Side-chain swaps in a minibinder against Dyadobacter ParE

The starting design, a 67-residue minibinder, rested its second and third helices against a helical face of the target, the plasmid stabilization protein ParE from Dyadobacter.

Target: MEIEIRPVVISTLAIESLENIYTYGIETFSYSSATVFIEELYVRINQLSSDYLHHPICRFIPTKTGIYRNLQHGRYLVIYRVKPERIEVLNIIHSSRSPTKIRATRKIKI

Starting binder: MSVYEEILNGLKKAAKTGDLKEAIREFLRLLGEYIPNNLTEEEISELFKELDEAVEEIIEAQRRRAQ

The binder's Ile24, Arg25 and Leu28 covered target Leu18, Glu19 and Tyr22, its loop residues Pro36 and Asn37 met the target strand at Val8, and its third helix ran from target Asn46 to Tyr31. All structures and binding changes were computed, not measured in the laboratory. Each variant was built on and compared with the baseline, the best design up to that point. Swapped residues always belong to the binder.

The first variant combined Arg25 to Phe with Pro36 to Ile. Arg25 had formed a salt bridge with target Glu19, and Pro36 had touched target Val8, Ile10, Tyr42 and Asn46. The prediction marked this variant as strongly affinity-lowering. No reliable complex emerged. Losing the salt bridge may have mattered, but neither swap was isolated.

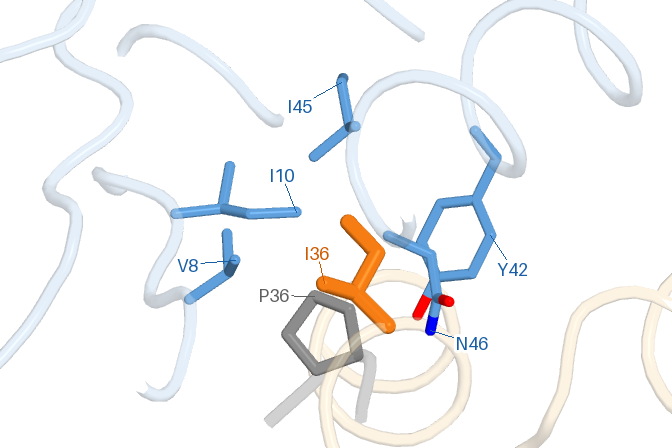
Pro36 to Ile laid onto the earlier pose near target Val8, Ile10 and Tyr42, with the old side chain gray, the new one orange and target residues blue. Throughout, dashed lines are the polar contacts of just the one model drawn; the description keeps to bonds found in a majority of the models.

Glu33 to Gln, in the second helix, came with Pro36 to Arg. Glu33 had made no lasting contact, whereas the Pro36 backbone had hydrogen-bonded to target Asn46. The binder bearing both was predicted to underperform the baseline. Gln33 grazed target Ile15, while Arg36 lay against target Val9 and paired backbones with Val8. Contacts gained elsewhere apparently could not replace proline's fit against target Ile10, Tyr42 and Asn46.

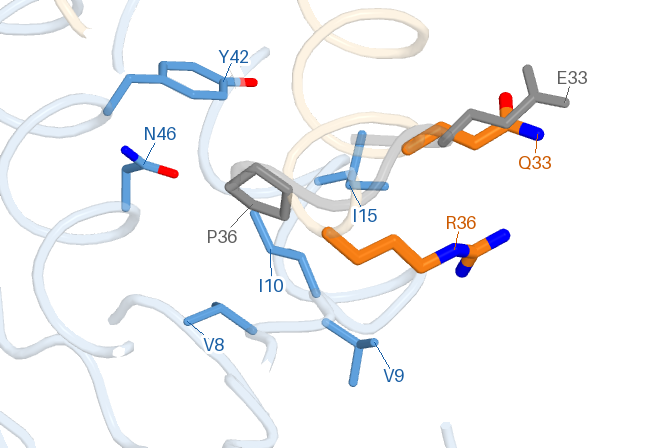
Pro36 to Arg and Glu33 to Gln, with target Val8, Val9 and Ile15.

Ile44 to Met altered a third-helix residue that had rested on target Tyr42, Val43 and Asn46. Modelling suggested it might render the binder less potent than the baseline. Met44 only brushed target Val43 and Asn46, and binder Glu41 lost its hydrogen bond to target Gln47. The longer side chain probably fitted poorly between the helices.

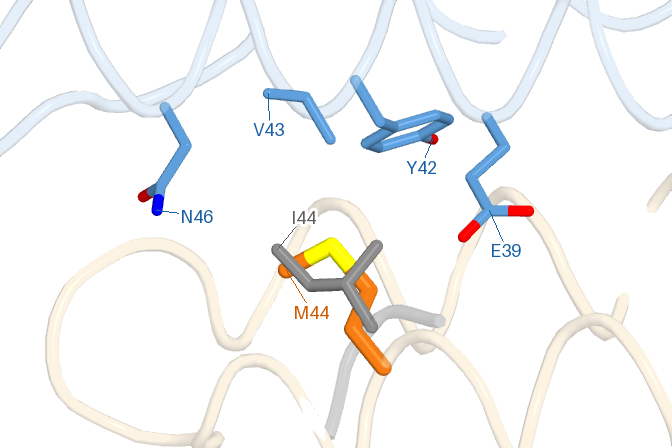
Ile44 to Met, with target Tyr42, Val43 and Asn46.

Ile35 to Arg, Glu41 to Arg and Leu51 to Gly were made together. Ile35, ending the second helix, had skimmed the target strand; in the third helix, Glu41 had touched target Val43 and Gln47, and Leu51 target Tyr22. Predicted binding was far worse than the baseline's. The binder could not be placed reliably, perhaps because glycine removed packing and loosened the helix while Arg35 brought charge to a nonpolar patch.

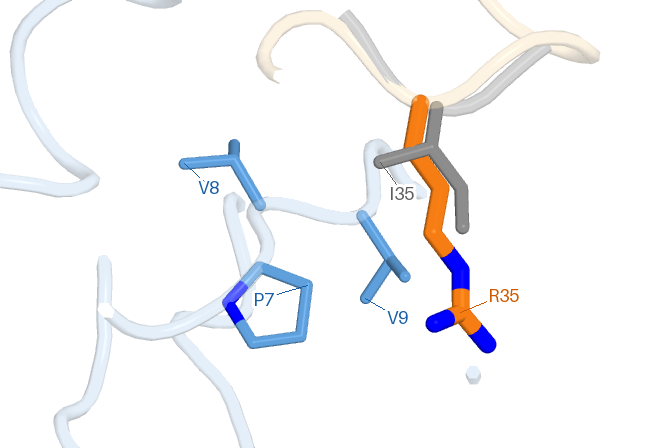
Ile35 to Arg, with target Pro7, Val8 and Val9.

Gly32 to Ser accompanied Phe48 to Tyr. Gly32 had lain just within reach of target Ile10 and Ile15, and Phe48 had nestled among target Thr35, Ile38, Glu39 and Tyr42. Per the model, the pair probably lowered affinity sharply. No dependable pose was found; either site may have lacked room for a hydroxyl group.

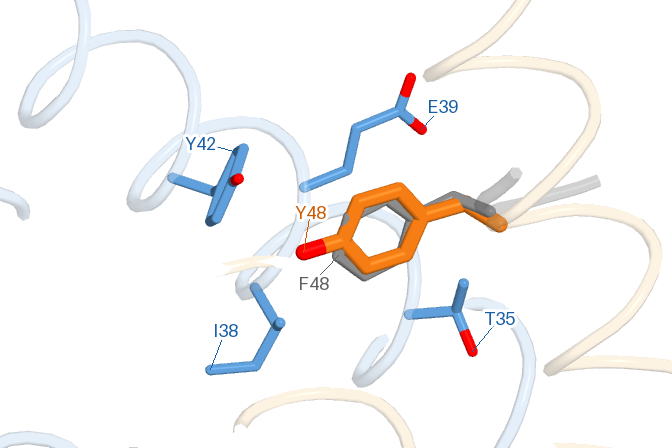
Phe48 to Tyr, with target Thr35, Ile38, Glu39 and Tyr42.

Leu28 to Lys and Phe48 to Thr replaced side chains that had covered target Leu18 and Glu19 and the patch around target Ile38, respectively. This variant was computed to be strongly affinity-lowering. Its placement was uncertain, plausibly because both helices had given up a hydrophobic anchor.

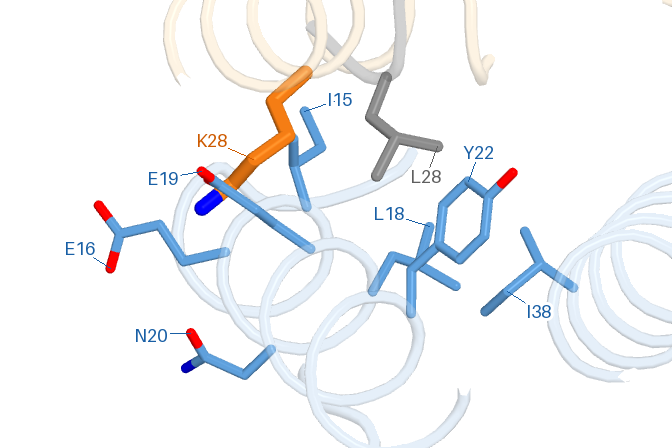
Leu28 to Lys laid onto the earlier pose, with target Leu18, Glu19 and Tyr22.

Arg29 to Ser changed a second-helix residue that had only grazed target Ile15. In the prediction, the binder bearing it fell far short of the baseline. Ser29 grazed the same residue, while binder Ile44 lost its packing against target Tyr42. The local contacts did not explain so large a drop.

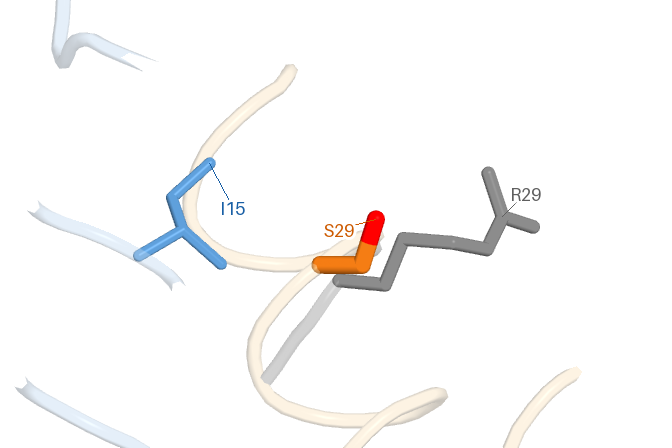
Arg29 to Ser, with target Ile15.

Glu41 to Asn was paired with Leu51 to Arg. The glutamate had hydrogen-bonded to target Gln47, and the leucine had leaned on target Tyr22. The calculation suggested a binder far less potent than the baseline. No trustworthy pose resulted. Burying a charge at position 51 could have been costly, though Glu41's lost bond may also have counted.

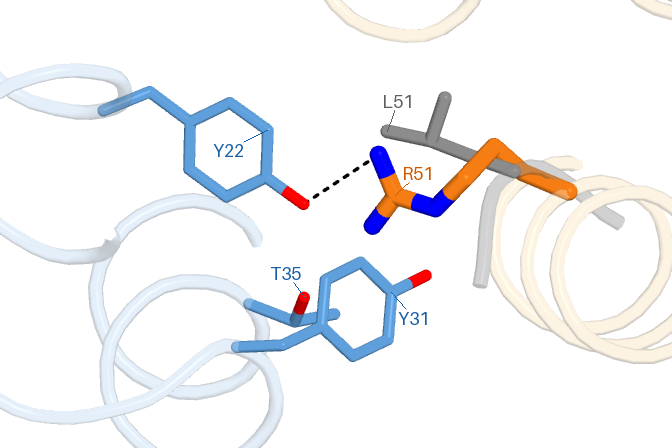
Leu51 to Arg, with target Tyr22, Tyr31 and Thr35.

Ile44 to Ala trimmed the side chain that had met target Tyr42, Val43 and Asn46. Modelled binding was better than the baseline's, and the swap was carried forward. Ala44 still touched target Tyr42. Binder Asp52 gained a hydrogen bond to target Thr35 and binder Val55 reached target Tyr22, although hydrogen bonds to target Tyr42 and Gln47 were lost. Together with the methionine result, this suggested that a small residue let the third helix settle more favorably.

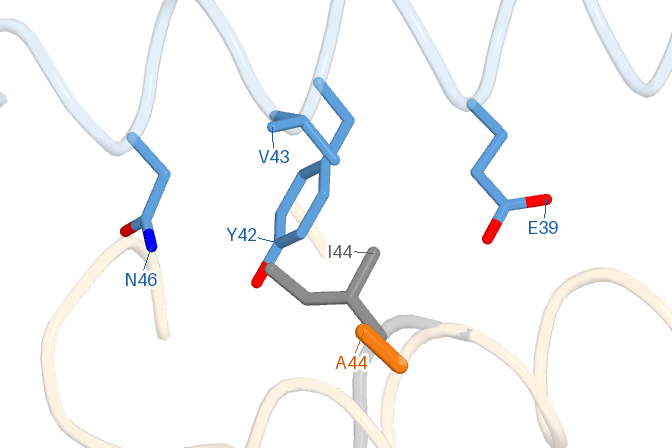
Ile44 to Ala, with target Tyr42, Val43 and Asn46.

Asp52 to Gly and Glu56 to Lys both lay in the third helix. Both acids had packed against target Tyr31, with Asp52 hydrogen-bonding to target Ser32 and Thr35, and Glu56 to Tyr31 itself. Per the model, the pair probably boosted affinity, and both joined the baseline. Gly52 only brushed the target, Lys56 lay against target Tyr31, and binder Phe48 no longer packed against target Thr35. Those hydrogen bonds thus seemed dispensable, perhaps because they had not repaid the cost of stripping water from the carboxylates.

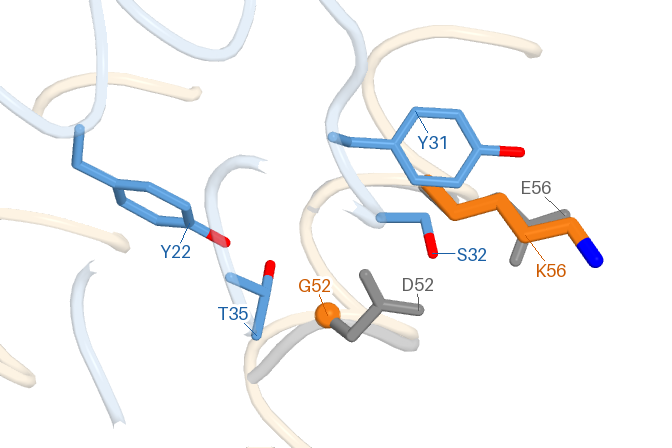
Asp52 to Gly and Glu56 to Lys, with target Tyr31, Ser32 and Thr35.

Leu31 to Ile, Lys56 to Gln and Glu60 to Leu followed. Leu31, in the second helix, had touched target Tyr42, while Lys56 and, faintly, Glu60 had touched target Tyr31. The prediction classed the variant as affinity-lowering. Ile31 kept its contact and Gln56 added a hydrogen bond to target Tyr31, but Leu60 made no steady contact and binder Ile59 slipped off that ring. The lost packing may have outweighed the new bond.

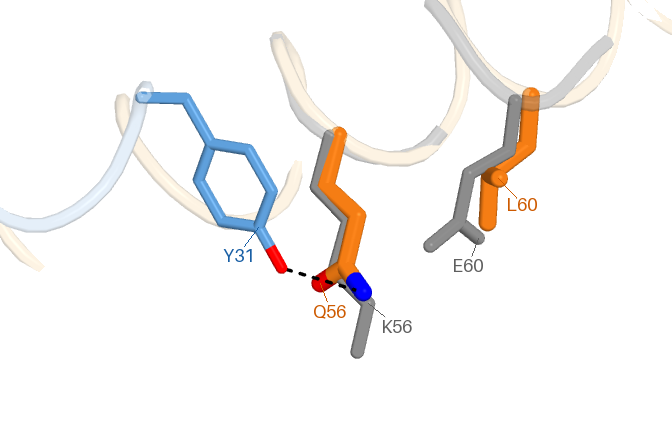
Lys56 to Gln and Glu60 to Leu, with target Tyr31.

Pro36 to Met replaced a loop residue that, in this baseline, rested on target Val8. The binder bearing it was predicted to underperform the baseline by a wide margin. With no reliable pose, contacts offered no explanation; methionine may have given up proline's rigidity without a compensating fit.

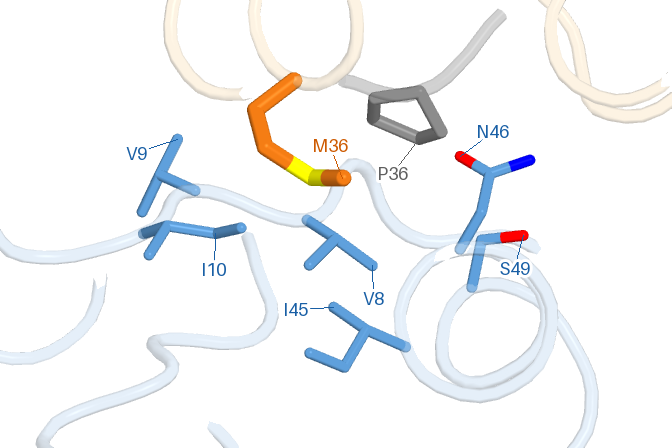
Pro36 to Met, with target Val8, Ile10 and Asn46.

Arg29 to Tyr came with Leu51 to Phe. Arg29 had skimmed target Ile15, and Leu51 had pressed on target Tyr22. Modelling indicated that the pair might leave the binder much less potent than the baseline. Both rings packed against those same partners, but binder Ala44 lost target Tyr42. This echoed the serine swap, hinting that replacing Arg29 disturbed the interface indirectly.

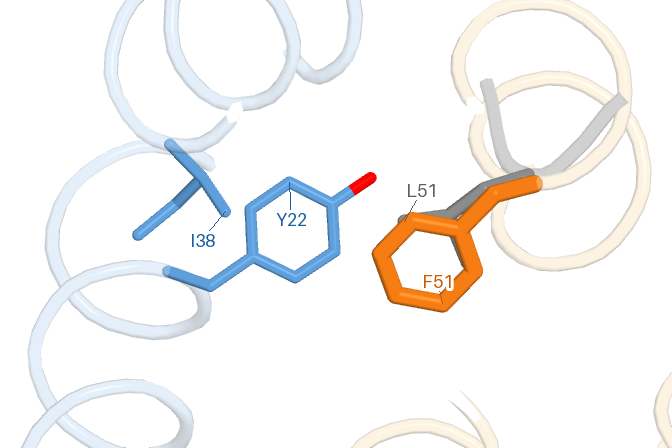
Leu51 to Phe, with target Tyr22 and Ile38.

Arg25 to Trp, Leu28 to Trp and Val55 to Tyr were combined. Arg25 had paired with target Glu19, Leu28 had covered target Leu18 and Glu19, and Val55 had touched target Tyr22 and Tyr31. Computed binding was far worse than the baseline's. No convincing complex formed. The bulky rings probably crowded the interface, and the salt bridge was no longer possible.

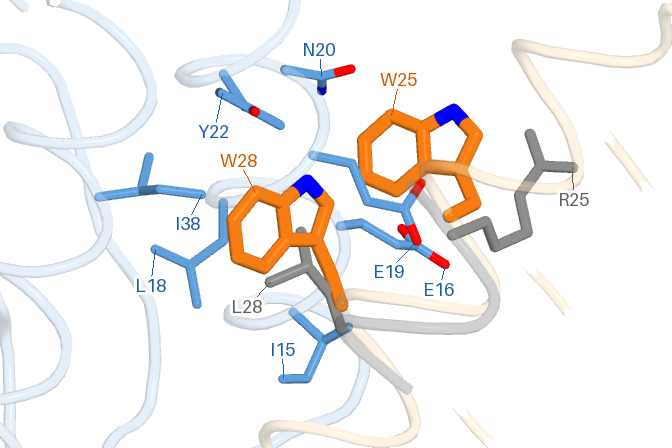
Leu28 to Trp and Arg25 to Trp laid onto the earlier pose, with target Leu18, Glu19 and Tyr22.

Another variant joined Ile35 to Gly, Pro36 to Leu and Glu60 to Ile. Ile35 had been resting on target Ile10 and Tyr42 and Pro36 on target Val8, while Glu60 had grazed target Tyr31. Per the model, the swaps probably raised affinity, and all were kept. Leu36 spread across target Val8, Val9, Ile10, Tyr42 and Asn46, and binder Asn37 gained packing against target Pro7 and hydrogen bonds to target Val8 and Asn46. Gly35 scarcely reached the target, and Ile60 had no stable partner. Glycine may have supplied room or flexibility that the earlier Pro36 replacements lacked, although no variant isolated its role.

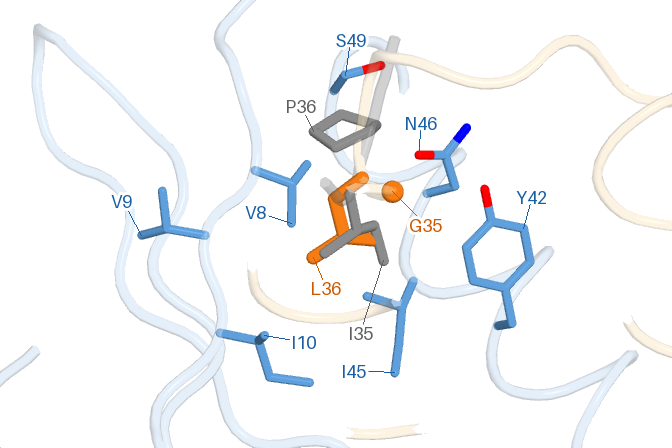
Pro36 to Leu and Ile35 to Gly, with target Val8, Ile10, Tyr42 and Asn46.

Leu51 to Phe was then made alone, where leucine had contacted target Tyr22. The prediction rated it as roughly affinity-preserving, and the baseline kept leucine. Phe51 held the same contact, while binder Leu36 lost target Val9. This tolerance pointed to Arg29 to Tyr as the likelier cause of the earlier paired loss, though the baselines differed.

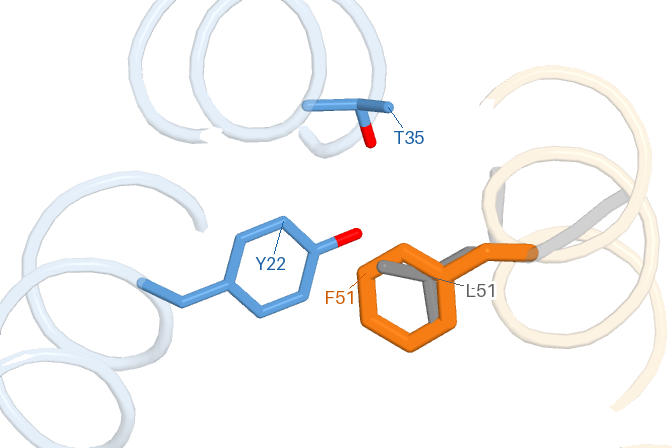
Leu51 to Phe, with target Tyr22 and Thr35.

The best design overall carried Ile35 to Gly, Pro36 to Leu, Ile44 to Ala, Asp52 to Gly, Glu56 to Lys and Glu60 to Ile. It was predicted to bind far better than the start, with a confidently modelled interface.

Final binder: MSVYEEILNGLKKAAKTGDLKEAIREFLRLLGEYGLNNLTEEEASELFKELGEAVKEIIIAQRRRAQ

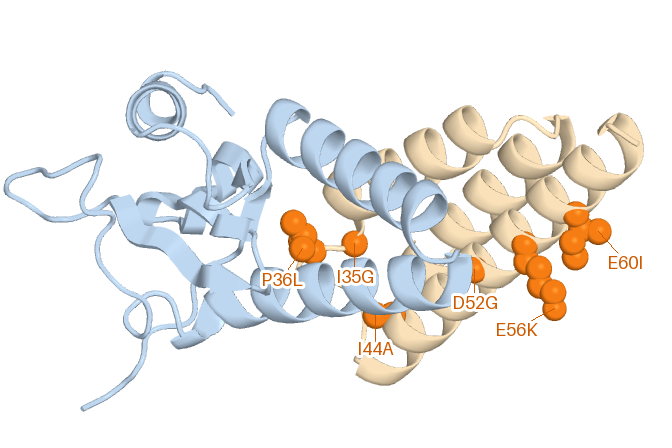
The final complex, with the target pale blue, the binder pale orange and side chains that differ from the start as orange spheres.

Overall, the predictions favored nonpolar packing around the target's tyrosines: binder Leu31, a small Ala44 and an aromatic Phe48 at Tyr42; binder Ile24, Val55 and leucine or phenylalanine at position 51 at Tyr22; and binder Lys56 and Ile59 at Tyr31. Binder Arg25 supplied a positive partner for target Glu19, with binder Leu28 alongside. At the target strand, they favored binder Leu36 together with Gly35 and a hydrogen-bonding Asn37, and they preferred Gly52 with Lys56 to the original acids. They argued against replacing Arg29, placing methionine at position 44, or changing Pro36 while Ile35 remained. Polar residues at binder positions 28, 48 and 51, and large rings at 25, 28 and 55, also looked worth avoiding, although that evidence came only from combined swaps.